Side-chain swaps in a minibinder against a Rhodospirillales aldolase

A phenylalanine projects from a helix of the target, an aldolase from Rhodospirillales, at a site where isoleucines and a valine lie among charged side chains. A 77-residue minibinder faces this site with its second and third helices. All structures and outcomes here are predictions from a model, and real binding may differ.

Target sequence: MDALQELKEAHENKFKHEQNILFKAKIRRNRLVGLWAGDLMELSKSDAEKYAEELVELHIKDTGRDRLQVKIVDDFNRHGVHKSEHRIERQIQDFMLQAIEAVKNE

Starting binder sequence: MSRPFTLADAAQLAASVATILRNGSEEAVFQAMREVHQRIEQVQARGDSPDDRAILRVLMRLFRLLLRRYDRLEAAR

Each candidate carries one or more swaps in the binder and is compared with the incumbent, the best design so far.

The first candidate, with tyrosine in place of Leu67, should bind more tightly than the starting design, according to the prediction. On the third helix, the leucine rests against the target's Val56, whereas the tyrosine also reaches Ile27 and Glu53. A ring with a polar tip plausibly suits this boundary between hydrophobic and charged surface. Tyr67 is carried forward.

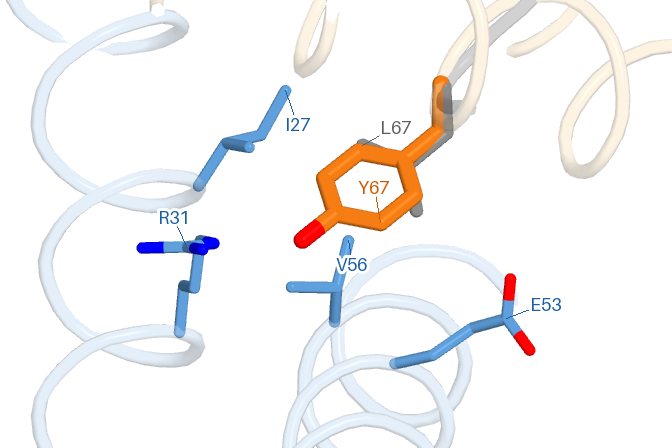
Tyrosine in place of Leu67 near target Ile27, Arg31, Glu53 and Val56, with the old side chain gray, the new one orange and target residues blue. These views use one predicted model apiece and draw its polar contacts as dashes; the text goes by what most predictions agree on, which may be fewer bonds.

With tyrosines in place of Arg34 and His37, glutamate in place of Phe63 and threonine in place of Asp71, predicted binding is severely impaired. Tyr37 adds contact with the target's His59, but Tyr34 loses the hydrogen bond to Asn20 and Thr71 the salt bridge to Arg31. Glu63 gives up the target's Val56 and brings a like charge near its Glu57. Any of these could contribute.

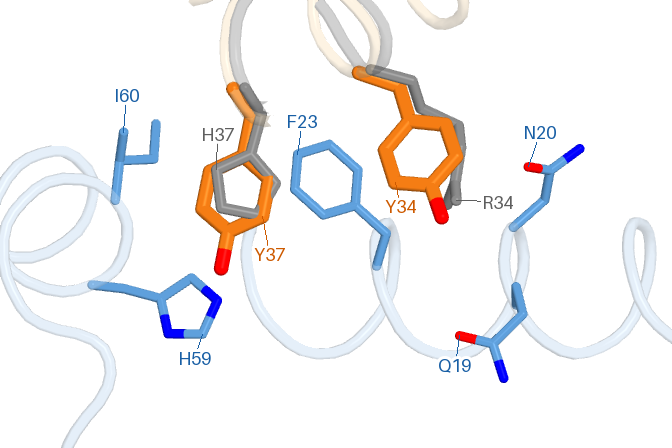
Tyrosines in place of His37 and Arg34, with target Asn20, Phe23, His59 and Ile60.

A candidate with asparagine in place of Phe30, glutamate in place of Arg68, arginine in place of Tyr70 and lysine in place of Arg77 probably binds far worse in the model. Packing around the target's Phe23 by residue 30 disappears, as do salt bridges to the target's Glu53 and Glu106. The binder adopts another pose, with Arg70 beside the target's Arg90, Gln93 and Asp94.

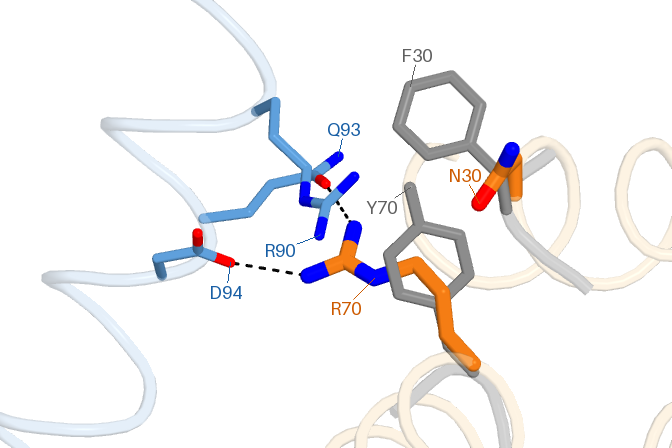
Arginine in place of Tyr70 and asparagine in place of Phe30, with the old binder laid onto the new pose beside target Arg90, Gln93 and Asp94.

Tryptophan in place of Phe30 is evaluated alone, and the computed call is unfavorable. The larger ring, on the second helix, keeps the target's Phe23 and Lys24 and trades Asn20 for Ile27. Elsewhere, the binder's Arg77 loses its salt bridge to the target's Glu106, which may be part of the cost.

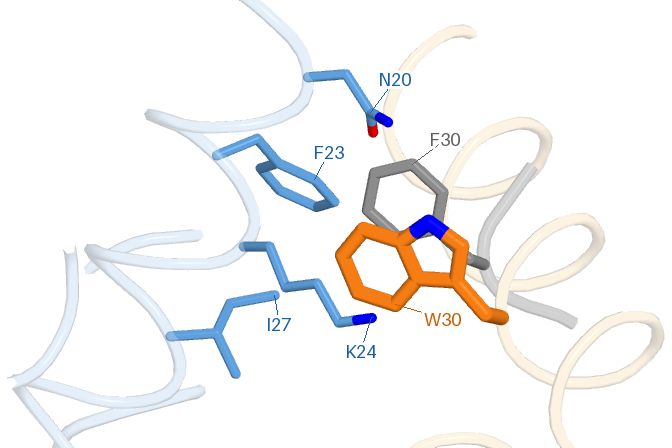
Tryptophan in place of Phe30, with target Asn20, Phe23, Lys24 and Ile27.

If alanine is put in place of Phe63 and histidine in place of Arg77, predicted binding falls steeply. The model finds no reliable placement for this binder. Alanine is probably too small to cover the target's Val56 and Ile60, and mostly neutral histidine is a poor partner for Glu106, but the two effects cannot be separated.

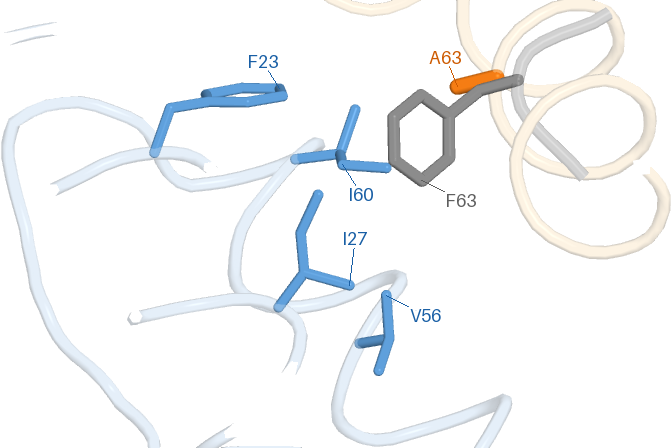
Alanine in place of Phe63, with target Phe23, Ile27, Val56 and Ile60.

The variant with lysine in place of Arg64 is expected to bind about as well as the incumbent. Lysine preserves the salt bridge to the target's Glu57 without arginine's packing against Glu53 and Glu57, suggesting that charge matters more than shape here. The incumbent keeps Arg64.

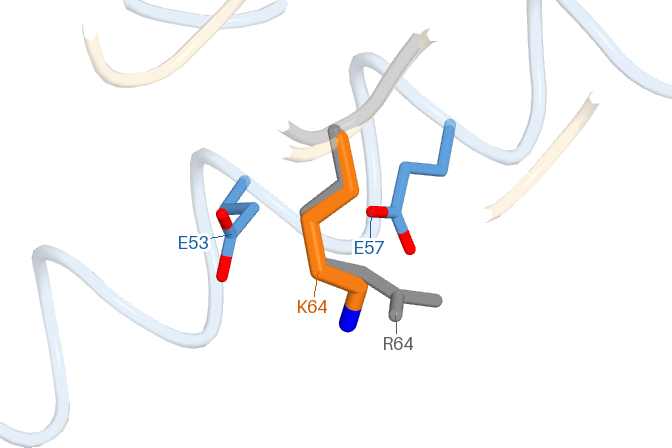
Lysine in place of Arg64, with target Glu53 and Glu57.

Predicted binding is greatly impaired with isoleucine in place of Tyr67 and glutamine in place of Asp71. Of the tyrosine's partners on the target, the shorter isoleucine retains only Val56. Neutral glutamine merely grazes the target's Arg31, where aspartate forms a salt bridge.

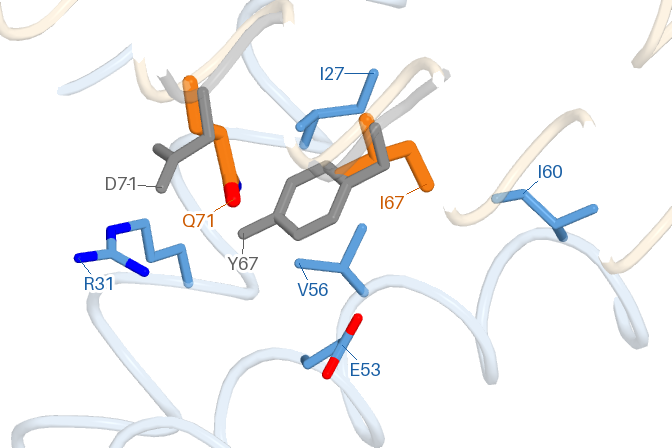
Isoleucine in place of Tyr67 and glutamine in place of Asp71, with target Ile27, Arg31, Glu53 and Val56.

With tyrosine in place of Arg34, asparagine in place of Gln44, isoleucine in place of Phe63 and histidine in place of Tyr67, the binder is predicted to fare much worse. No dependable pose emerges, so new contacts cannot be read. The swaps alter hydrogen bonding partners of the target's Asn20 and Lys61 backbone and shrink both side chains over its Val56.

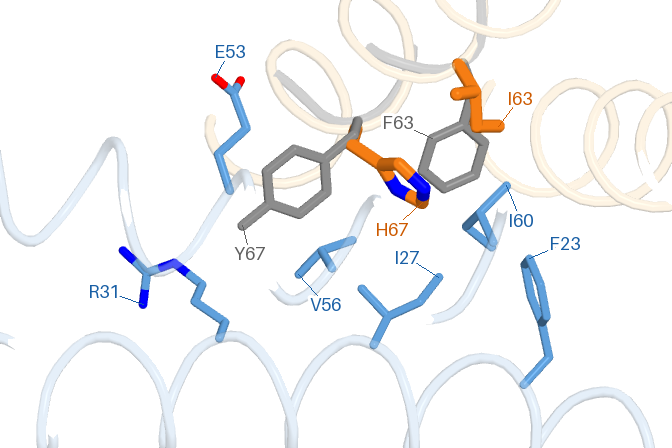
Histidine in place of Tyr67 and isoleucine in place of Phe63, laid onto the earlier pose near target Ile27, Glu53, Val56 and Ile60.

The next candidate has leucine in place of Met60, methionine in place of Phe63, threonine in place of Arg64 and serine in place of Arg77, and the computed verdict is strongly unfavorable. Leu60 loses the target's Glu57 and Met63 its Val56, while salt bridges to the target's Glu53, Glu57 and Glu106 vanish. New hydrogen bonds from the binder's Thr64 and Tyr67 apparently fail to compensate.

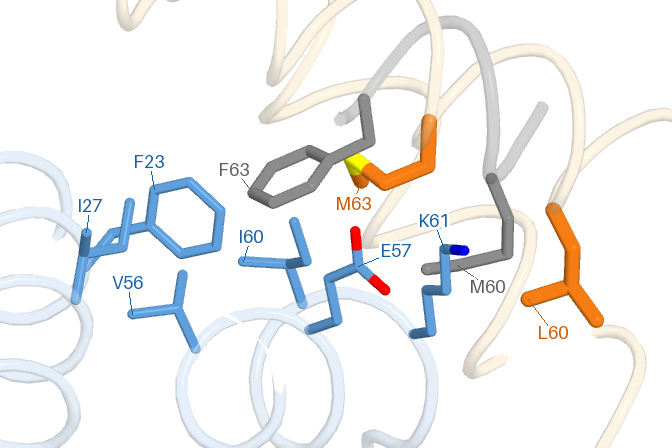
Methionine in place of Phe63 and leucine in place of Met60, with target Val56, Glu57, Ile60 and Lys61.

Putting tryptophan in place of Tyr67 and glutamate in place of Asp71 lowers predicted binding. Tryptophan touches the same target residues as tyrosine, and glutamate keeps the salt bridge to the target's Arg31, though not the packing. The binder's Phe63 loses the target's Val56, perhaps through crowding, but the contacts give no firm explanation.

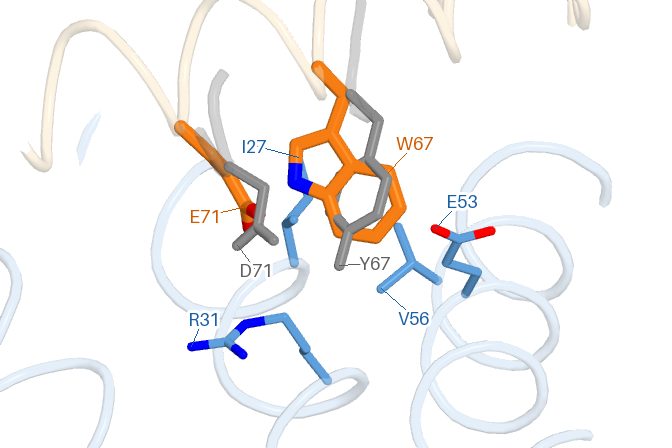
Tryptophan in place of Tyr67 and glutamate in place of Asp71, with target Ile27, Arg31, Glu53 and Val56.

A variant with glycine in place of Ser25 and lysine in place of His37 is expected to bind more tightly than the incumbent. Lysine retains packing against the target's Phe23 and Ile60 and adds a hydrogen bond to the Ile60 backbone, a good use of a long nonpolar stem ending in an amine. Loop position 25 has no lasting target contact either way, although glycine could act indirectly. Both swaps are carried forward.

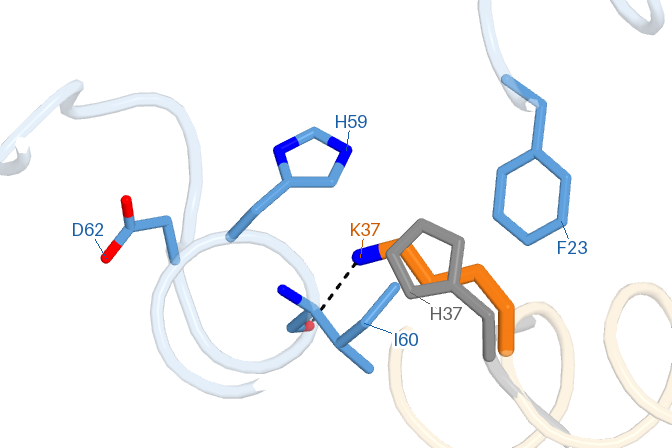
Lysine in place of His37, with target Phe23, His59, Ile60 and Asp62.

With tryptophan in place of Phe30 and valine in place of Ile40, modelled binding is impaired. The tryptophan keeps the phenylalanine's partners, adds the target's Ile27 and hydrogen bonds to its Asn20. Valine, like isoleucine, only brushes the target's Ile60. These contacts do not account for the decline.

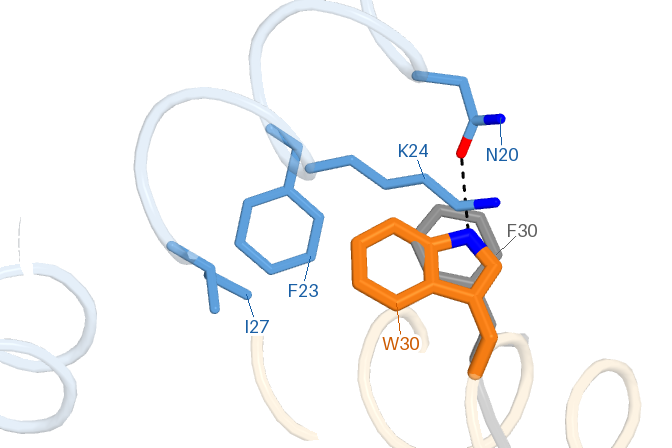
Tryptophan in place of Phe30, beside target Asn20, Phe23, Lys24 and Ile27.

A candidate with lysine in place of Phe30, methionine in place of Lys37, methionine in place of Ile40 and leucine in place of Phe63 binds far worse, by prediction. The model cannot settle on a pose. Removing both aromatic rings and the amine of Lys37 may leave too little hold around the target's Phe23 and Ile60.

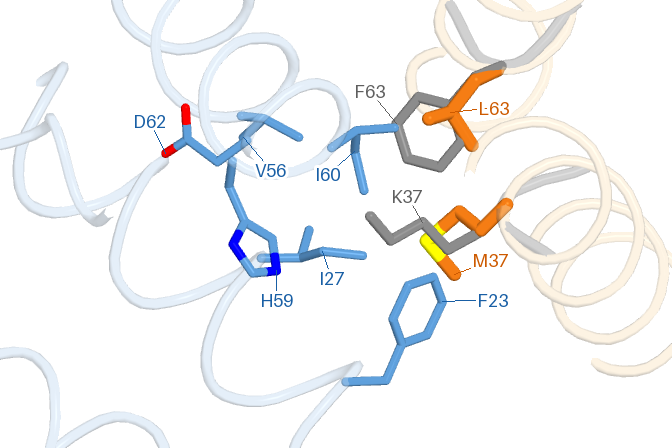
Methionine in place of Lys37 and leucine in place of Phe63, laid onto the earlier pose near target Phe23, Val56, His59 and Ile60.

Lysines in place of Arg64 and Tyr67 are evaluated together, and the predicted effect is strongly unfavorable. Lys64 still pairs with the target's Glu57, but Lys67 keeps only Val56, losing Ile27 and Glu53. Since Lys64 alone is about neutral in the earlier incumbent, the lost ring is the likelier cause.

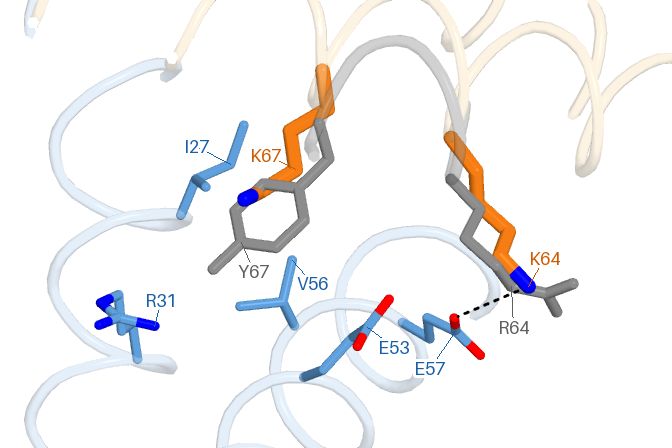
Lysines in place of Tyr67 and Arg64, with target Ile27, Glu53, Val56 and Glu57.

If tyrosine is put in place of Met33, expected binding drops sharply. The methionine, on the second helix, lies just within reach of the target's Phe23 and Ile27, and the variant has no trustworthy pose. A rigid ring may not fit where a flexible chain does, so light contact need not mean spare room.

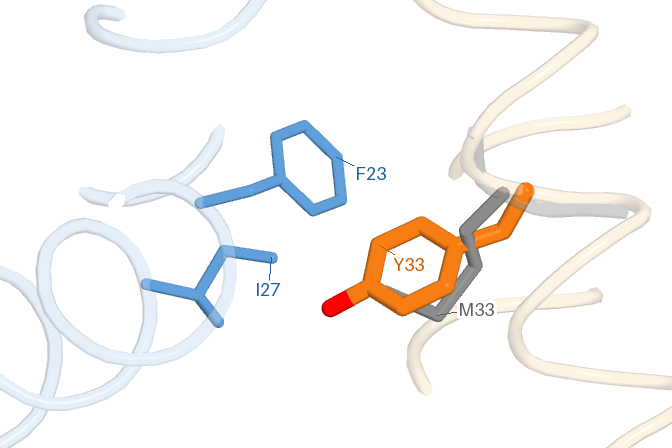
Tyrosine in place of Met33, with target Phe23 and Ile27.

The variant with tryptophan in place of Phe30, valine in place of Ile40, glutamine in place of Glu41 and leucine in place of Asp71 should, in the model, bind more tightly than the incumbent. Trp30 trades the target's Asn20 for Ile27, Val40 settles against its Ile60, and Gln41 skims its Ile60 and Thr63. Leu71 packs against the target's Arg31 without a salt bridge. The binder's Glu27 now pairs with the target's Lys24, while Lys37 loses its backbone hydrogen bond.

Because Trp30 and Val40 fare worse as a pair, the gain appears to depend on Gln41, Leu71 or both. Each removes a negative charge, which might help near the target's acidic residues. All four swaps are kept.

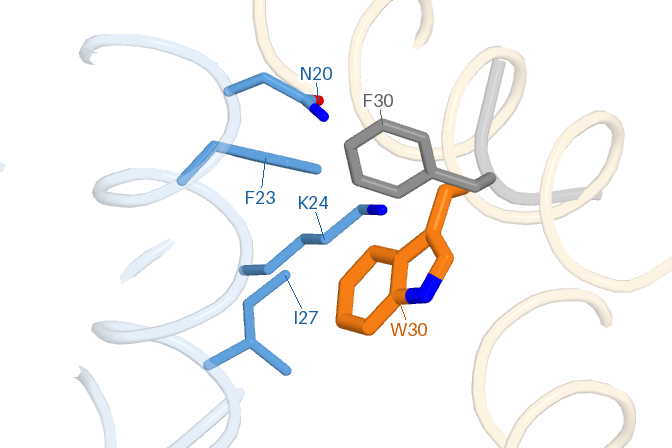
Tryptophan in place of Phe30, near target Asn20, Phe23, Lys24 and Ile27.

This candidate is the best overall, with a confidently modelled interface and predicted binding far better than at the start. It carries Gly25, Trp30, Lys37, Val40, Gln41, Tyr67 and Leu71.

Final binder sequence: MSRPFTLADAAQLAASVATILRNGGEEAVWQAMREVKQRVQQVQARGDSPDDRAILRVLMRLFRLLYRRYLRLEAAR

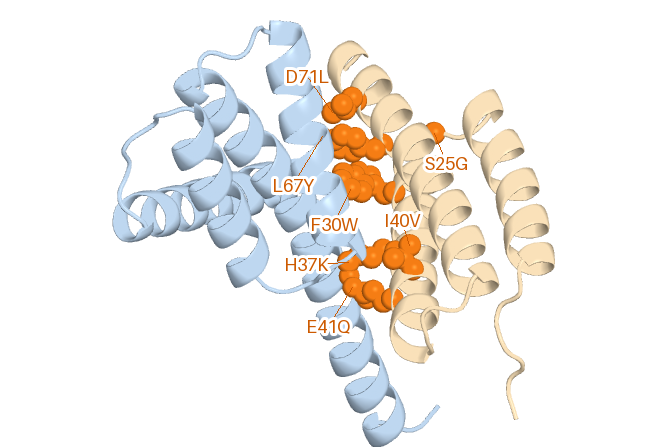
The final complex, with the target pale blue, the binder pale orange and side chains that differ from the start as orange spheres.

The predictions favor a binder that covers the target's Phe23, Ile27, Val56 and Ile60 with aromatic side chains at binder positions 30, 63 and 67. Tyrosine at 67 has the clearest support, and every candidate that replaces Phe63 fares much worse, though always alongside other swaps. Position 30 takes phenylalanine, with tryptophan favored only in the final combination. Flexible Met33 and Lys37 complete the packing around the target's Phe23.

Around this core, the favored designs present arginine or lysine at binder position 64 to the target's Glu57, Arg68 to its Glu53, Arg77 to its Glu106 and Glu74 to its Arg28. They keep Arg34 against the target's Phe23 and Gln44 bonded to its Lys61 backbone, while position 71 can do without a salt bridge. The predictions argue against tyrosine at 33, combinations that shrink or charge the aromatic core or strip away its flanking positive charges, and treating extra contacts as proof of a better design.